Nanobody design against a DUF4160 domain-containing protein

The target was a DUF4160 domain-containing protein from Anaerovibrio, possibly one domain of it: MPTVIKLGAYTIFIWTNDHEPVHVHVCKGSPHENATKIMVPADGSPYVEHNKDKIPNKDMKTILRWIAQNKGRIYLMWYRIHQD

The starting binder was this nanobody, numbered sequentially along its chain: EVQLVESGGGLVRAGGSLRLSCAASLRSSSSYIEDMGWFRQDPGKEREFVAAIRWSDGKTSYPDSVKGRFTISKDNARNAVYLQMNNLKPEDTAVYYCAVEYRDAYNDDGSLYWGQGTQVTVSS

Predicted starting complex, target first:
Amino acid sequence: MPTVIKLGAYTIFIWTNDHEPVHVHVCKGSPHENATKIMVPADGSPYVEHNKDKIPNKDMKTILRWIAQNKGRIYLMWYRIHQD
Amino acid sequence: EVQLVESGGGLVRAGGSLRLSCAASLRSSSSYIEDMGWFRQDPGKEREFVAAIRWSDGKTSYPDSVKGRFTISKDNARNAVYLQMNNLKPEDTAVYYCAVEYRDAYNDDGSLYWGQGTQVTVSS
Repeated sequence: MPTVIKLGAYTIFIWTNDHEPVHVHVCKGSPHENATKIMVPADGSPYVEHNKDKIPNKDMKTILRWIAQNKGRIYLMWYRIHQD
Repeated sequence: EVQLVESGGGLVRAGGSLRLSCAASLRSSSSYIEDMGWFRQDPGKEREFVAAIRWSDGKTSYPDSVKGRFTISKDNARNAVYLQMNNLKPEDTAVYYCAVEYRDAYNDDGSLYWGQGTQVTVSS
């Protein structure tokens, strides 16, 4: 079962096959291939790689702020999933 | 609330070793530890991941910058984690923060808690 983070109607998740740089995917409902991709650098603000799930700008701002405030949790999740 | 008590920081010469300790206190019987780990922070920068241990099976993770030099371990009975830091370098100088991710069994949600930090200074 993939570890996910729920944020209101949105699911933030990481694929087991993803590679660095550290990033997350975001969608409404269950994880899928066309989920929006957000890069999460260790130093600096998160930014949208692509918005294929067409998340509205208002919700995107909320999501980006949450990610910026929760980088620690995201990095723990990334390394938990992509162990050496 | 959750409290993290850190210890073990200090001043050490390059090539030396330090062992950090962190114990988490629980205030709710409905919560369990998902992960514990360590992050570090240079002045003016954001916190950088250093090490983590998954509580259920003891699986560990490290970034390349510390792999082979740092070892994380746990003590389930004490809800404690330890970071053994060997062959320390001046670039390891930072405030080291313990972190714990708790999940609540009833609402299936997680929260990350931080300690106050312990200073590690490595002199050349």

All structures and binding effects described here came from computation, and none was measured.

1. The first round paired Lys59His in the binder's CDR2 with Gly110Phe in CDR3. The variant seemed, in prediction, to bind far less strongly than the starting design, which remained the current lead. Lys59 had rested against the target's Gln83, and the backbone of Gly110 had hydrogen-bonded to the target's Arg73. The variant could not be placed reliably, but a bulky ring replacing glycine so near the target may have crowded that bond.

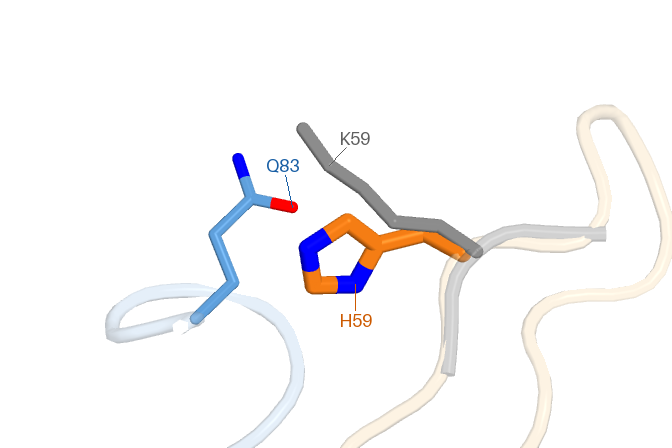
Lys59His near the target's Gln83, overlaid on the earlier pose, with the old side chain gray, the new one orange and target residues blue. These views use one predicted model apiece and draw its polar contacts as dashes; only those that persist from model to model count as bonds in the text.

2. As for Gly110Val with Leu112Tyr, both in CDR3, predicted binding was much looser than the current lead's. Leu112 had lain against Gly72, Arg73 and Leu76 on a target helix. Glycine leaves a shallow patch on a helix that leucine can cover, and the longer, polar-tipped tyrosine might have fitted it poorly. No dependable pose emerged to separate this from the effect of valine.

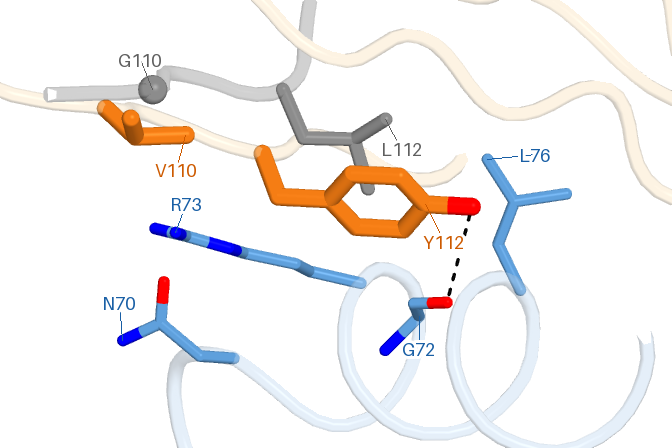
Leu112Tyr and Gly110Val beside the target's Gly72, Arg73 and Leu76.

3. Lys59Asp in CDR2 and Arg103Lys in CDR3 were expected to leave the binder less able to bind than the current lead. Aspartate shortened the side chain that had reached the target's Gln83 and reversed its charge. Lysine kept the positive charge that Arg103 had held near the target's Arg73, so it probably relieved little repulsion. The new contacts were uncertain.

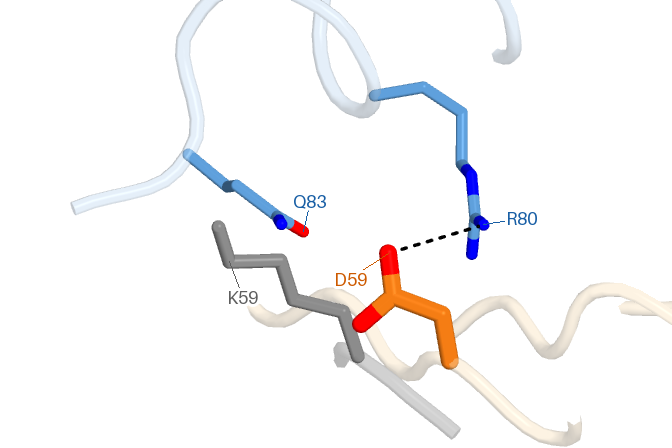
Lys59Asp with the target's Arg80 and Gln83.

4. With Ser61Asn in CDR2 and Gly110Thr, the modelled interaction was severely undermined relative to the current lead. Ser61 had sat against the target's Tyr79 and hydrogen-bonded to its backbone. Asparagine can also donate such a bond but needs more room, while threonine restricts a backbone that glycine leaves flexible. Either could have mattered, and the pose was unresolved.

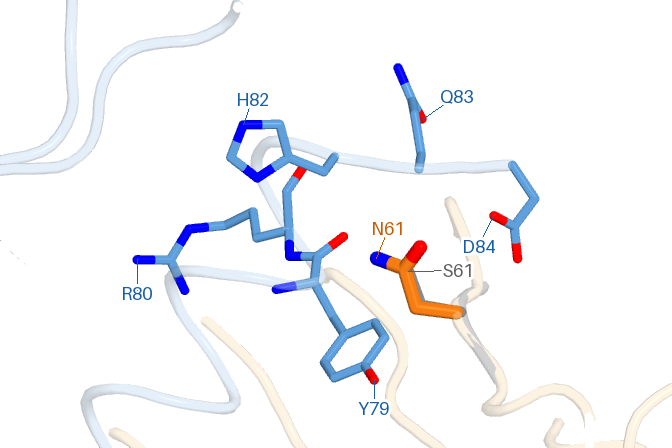
Ser61Asn near the target's Tyr79 and Arg80, superimposed on the earlier pose.

5. Lys59Arg came with Tyr106Arg in CDR3, and predicted binding improved, making this variant the current lead. Arg59 kept the packing against the target's Gln83 and added a hydrogen bond, as suits a long side chain tipped with several donors. The binder's Arg54 also gained a hydrogen bond to Gln83. Position 106 had no lasting target contact before or after, so the contacts pointed toward Arg59, although it was not tested alone.

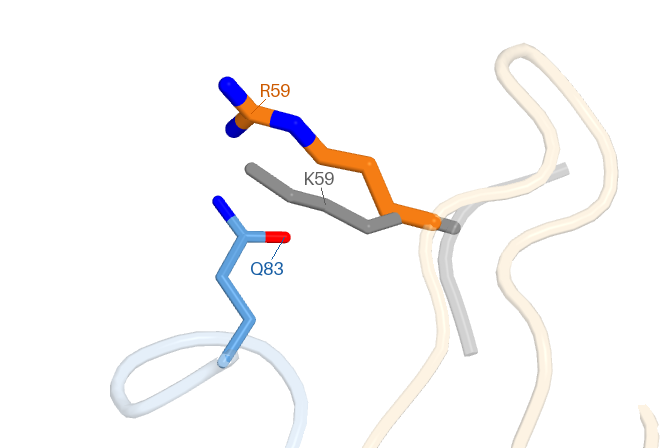
Lys59Arg beside the target's Gln83.

6. For Arg54Lys in CDR2 with Gly110His, the computed change in binding was a large decrease from the current lead. Arg54 had packed against the target's Arg80 and hydrogen-bonded to both its backbone and Gln83. Lysine kept the charge with less reach, and histidine put a ring beside the target's Arg73. With no trustworthy pose, neither could be singled out.

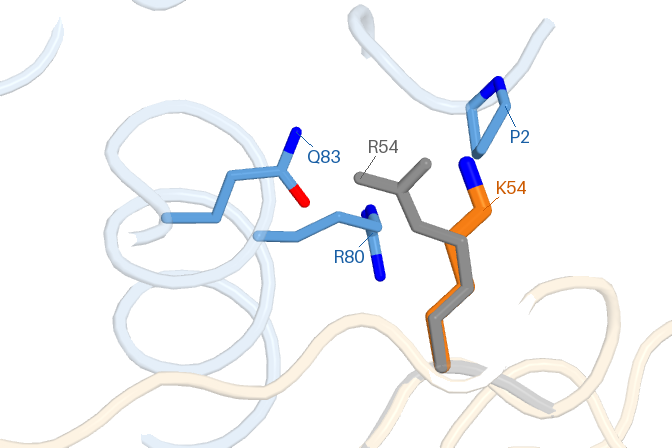
Arg54Lys near the target's Arg80 and Gln83, overlaid on the earlier pose.

7. Gly110Val with Leu112Ile appeared in the modelling to bind far less strongly than the current lead, where these binder positions met the target's Gly72 and Arg73. Isoleucine is as hydrophobic as leucine but, like valine, branches next to the backbone. Such branching may have hindered the loop's close approach to the helix, though the variant's placement was unclear.

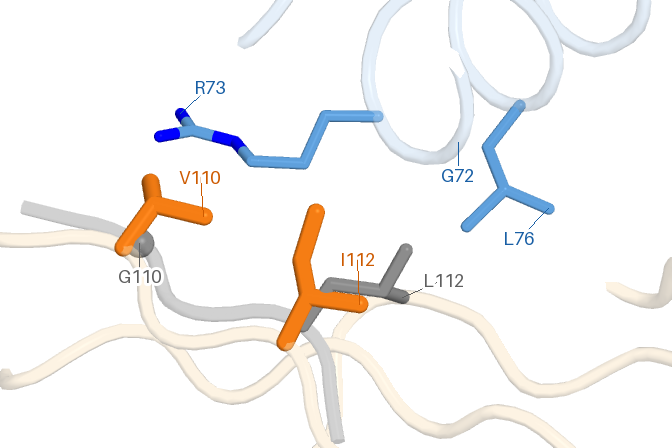
Leu112Ile and Gly110Val by the target's Gly72, Arg73 and Leu76, superimposed on the earlier pose.

8. In the case of Asp108Thr and Leu112Asp, both in CDR3, much looser binding was predicted than for the current lead. Asp108 had made no stable target contact, whereas Leu112 had covered the target's Gly72 and Arg73. An acid near arginine might look attractive, but replacing nonpolar packing with a charge that must shed water is often costly. This remained an inference, as no reliable pose was found.

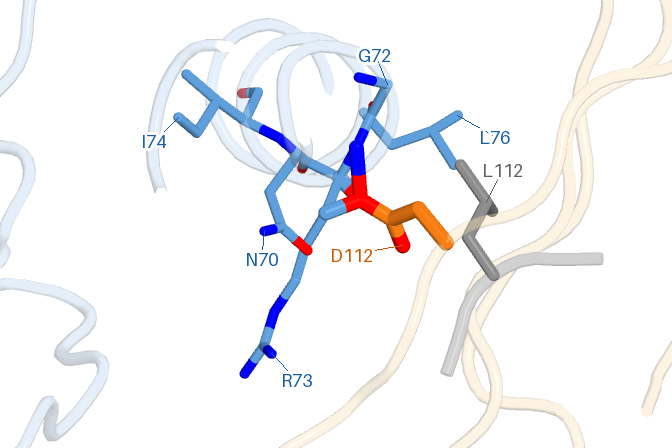
Leu112Asp among the target's Gly72, Arg73 and Leu76.

9. Asp35Tyr in CDR1 and Arg59Asn were expected to leave the binder far less able to bind than the current lead. Asp35 had packed against the target's Arg80 and formed a salt bridge with it, which neutral tyrosine could not replace. Asparagine may also have been too short to hold the target's Gln83 as Arg59 had. The variant's own contacts could not be established.

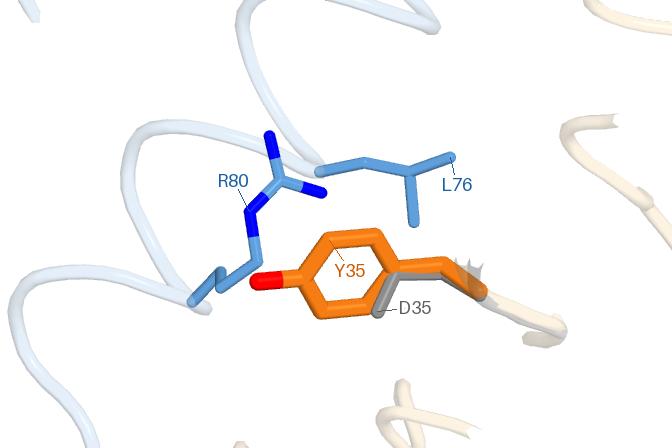
Asp35Tyr near the target's Leu76 and Arg80, overlaid on the earlier pose.

10. Owing to Arg59Lys and Leu112Val, the modelled interaction was greatly weakened against the current lead, and the pose became uncertain. Arg59 had hydrogen-bonded to the target's Gln83, but the starting design had held a pose with lysine there. Suspicion therefore fell more on valine, which may have been too short to replace Leu112 over the target's Gly72 and Arg73.

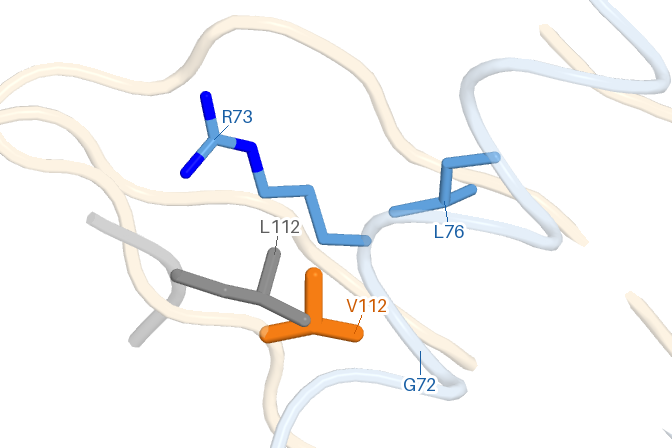
Leu112Val beside the target's Gly72, Arg73 and Leu76.

11. Glu34Tyr in CDR1 came with Gly110Asp, and predicted binding deteriorated sharply from the current lead. Glu34 had only grazed the target's Arg80 in that design, so it had little contact to lose. Aspartate offered a charge complementary to the target's Arg73, yet may have disturbed the backbone bond that Gly110 had made to it. No convincing pose settled the matter.

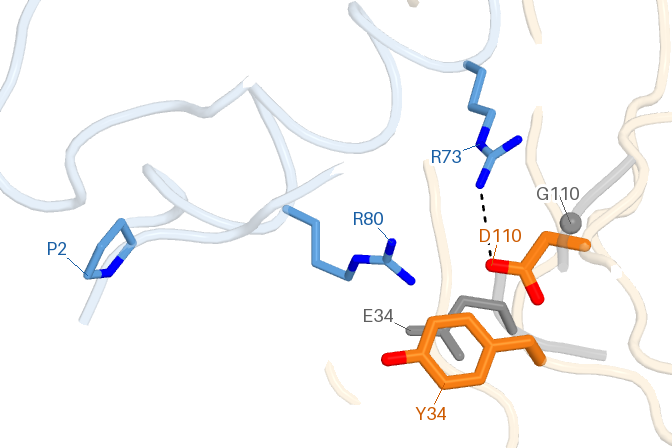
Glu34Tyr and Gly110Asp with the target's Arg73 and Arg80.

12. For Glu34Trp with Leu112Tyr, the computed result was a steep decrease in binding from the current lead. Large aromatic groups replaced both a marginal contact with the target's Arg80 and the leucine packed on its Gly72 and Arg73. The variant had no secure placement. Tyr112 had also accompanied the loss in round 2, consistent with a poor fit but not isolating it.

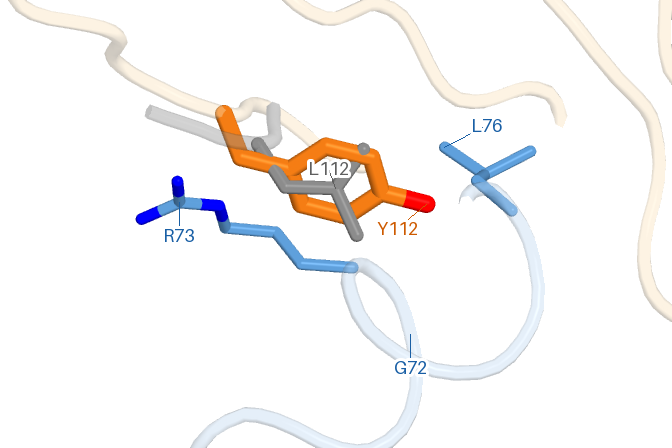
Leu112Tyr near the target's Gly72, Arg73 and Leu76, superimposed on the earlier pose.

13. Asp35Phe with Gly110Ala seemed, in prediction, to bind far less strongly than the current lead, and its pose was unresolved. Phenylalanine removed the salt bridge to the target's Arg80 while adding bulk, as tyrosine had in round 9. Alanine added only a methyl group at the backbone contact with the target's Arg73, though even that can exclude conformations open to glycine.

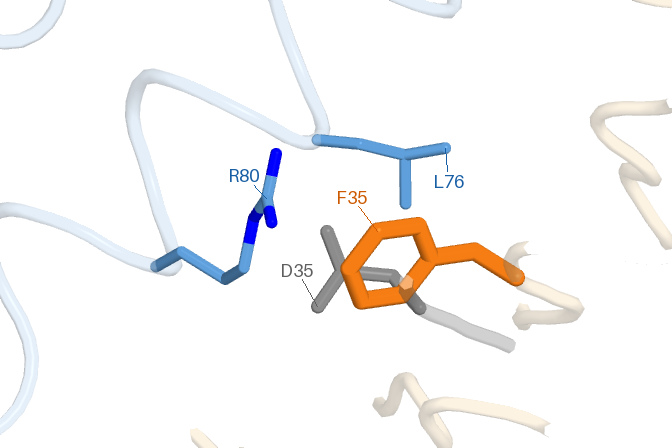
Asp35Phe beside the target's Leu76 and Arg80.

14. As for Arg54Gly with Tyr102Leu in CDR3, tighter binding was predicted, and the variant became the current lead. Gly54 gave up arginine's hydrogen bonds and only brushed the target's Arg80, while position 102 remained without a consistent contact. The binder's Ala52 now packed against Arg80, Asp57 formed a salt bridge with it, and Asp35 reached the target's Leu76. Removing a bulky positive group beside Arg80 may have let these neighbours approach, outweighing the framework contacts lost at the target's Leu76 and Asp43.

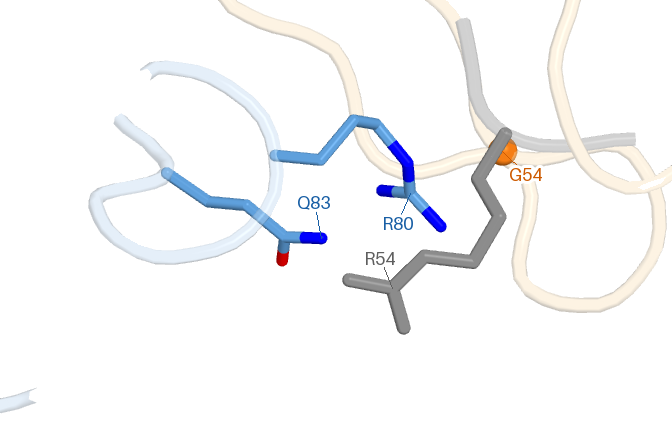
Arg54Gly with the target's Arg80 and Gln83.

15. Asp35Gly and Ala105Arg, the latter in CDR3, were expected to leave the binder better able to bind, and both entered the current lead. Gly35 lost the salt bridge to the target's Arg80 and scarcely met it or Leu76. The binder's Glu34 took over the bridge and packing, and Phe39 regained Leu76. However, Ala52 and Asp57 lost Arg80, and Ser61 lost its hydrogen bond to the target's Tyr79. Position 105 had no persistent contact either way, so the contacts did not clearly explain the gain.

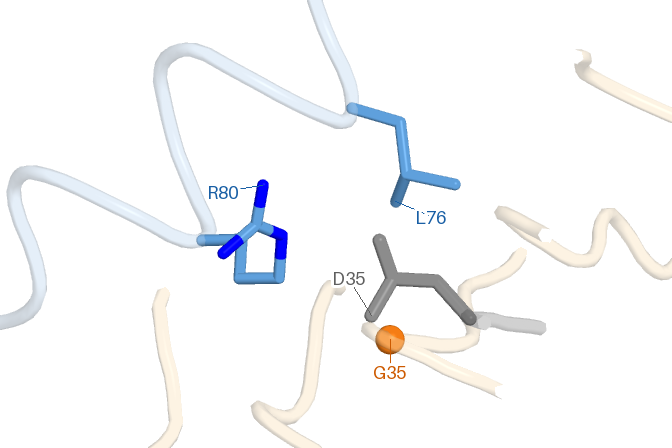
Asp35Gly beside the target's Leu76 and Arg80.

16. With Ala52Phe and Asp57Tyr, both in CDR2, the modelled interaction was badly undermined relative to the current lead. Ala52 had packed against the target's Tyr79, whereas Phe52 met Leu76, Arg80 and Gln83 instead. Tyr57 lost aspartate's faint contact with Gln83. The binder's Glu46 lost its hydrogen bond to the backbone of the target's Gly44, and its Asp64 came near the target's like-charged Glu20. The added bulk may have pried the binder out of position, even while touching more of the target locally.

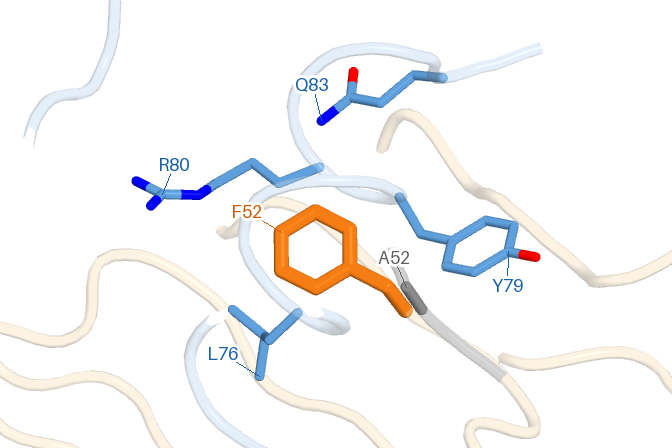
Ala52Phe among the target's Leu76, Tyr79, Arg80 and Gln83.

17. Glu34Phe came with Gly35Glu, and predicted binding improved, giving a new current lead with a shifted pose. Phe34 kept the packing against the target's Arg80, while Glu35 moved the salt bridge back to position 35 and packed there too. An aromatic face beside an acid plausibly suited arginine's flat, charged tip. In the framework, Glu46 regained packing and a backbone hydrogen bond with the target's Asp43, and Phe49 gained Leu76. The binder's Glu101 let go of Arg80, and Ala52 of the target's Tyr79.

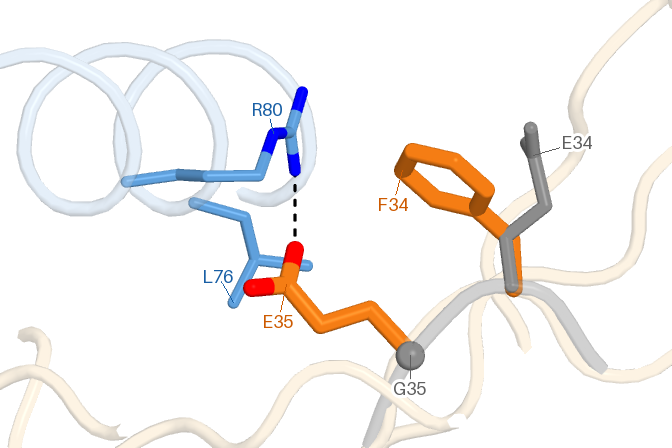
Gly35Glu and Glu34Phe by the target's Leu76 and Arg80, with the old binder overlaid on the new pose.

18. For Phe34Tyr with Ser111Pro in CDR3, the computed change was a large decrease in binding from the current lead. Tyr34 still packed against the target's Arg80, and Pro111, like serine, only skimmed its Arg73. The binder's Glu101 switched its salt bridge from Arg73 to Arg80, Asp109 bridged to Arg73, and Phe39 lost the target's Tyr75. Proline may have strained the loop between Gly110 and Leu112, but the contacts alone did not account for so large a drop.

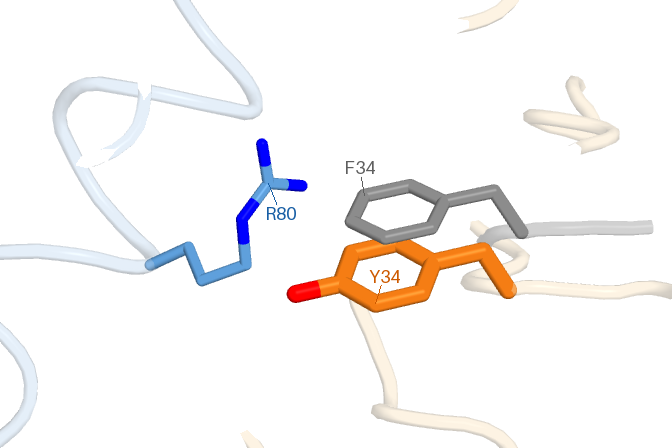
Phe34Tyr beside the target's Arg80.

19. Gly110Ser with Leu112Phe appeared in the modelling to bind far less strongly than the current lead, and no credible pose was obtained. Gly110 had supplied the backbone bond to the target's Arg73, and Leu112 had covered Gly72, Arg73 and Leu76. Serine was small and phenylalanine hydrophobic, so the loss suggested that exact shape mattered at one or both positions.

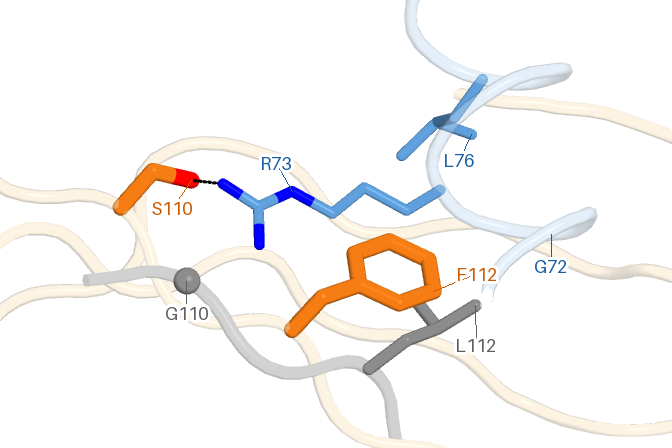
Leu112Phe and Gly110Ser with the target's Gly72, Arg73 and Leu76.

The best design overall was that of round 17, with a confidently modelled interface and far better predicted binding than the start. It carried Glu34Phe, Asp35Glu, Arg54Gly, Lys59Arg, Tyr102Leu, Ala105Arg and Tyr106Arg.

Its sequence was: EVQLVESGGGLVRAGGSLRLSCAASLRSSSSYIFEMGWFRQDPGKEREFVAAIGWSDGRTSYPDSVKGRFTISKDNARNAVYLQMNNLKPEDTAVYYCAVELRDRRNDDGSLYWGQGTQVTVSS

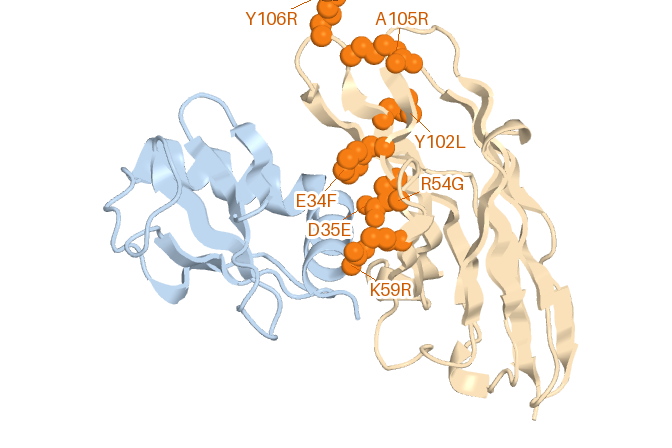
The whole final complex, with the target pale blue, the binder pale orange and side chains that differ from the start as orange spheres.

The predictions favored a nonpolar cover for the target's helical face at Gly72, Tyr75, Leu76 and Tyr79, supplied by the binder's Phe39, Phe49, Pro63, Leu112 and Trp114. Around it they favored complementary polar partners. The target's Arg80 was met by an aromatic ring and an acid, Phe34 and Glu35, its Arg73 by Glu101 and the backbone of Gly110, and its Gln83 by the long hydrogen-bond donor Arg59. At the edges, the binder's Glu46 and Lys67 paired with the target's Lys71 and Asp84, though the framework residues were never varied.

The predictions also favored keeping Gly110 and Leu112, since every variant that replaced either fared far worse, and leaving the binder's positions 52 and 54 small. They disfavored aromatic rings at position 35, shorter side chains at 59, and proline at 111. Because every substitution came with a partner, these preferences were inferred from pairs, and none was established for a single position alone.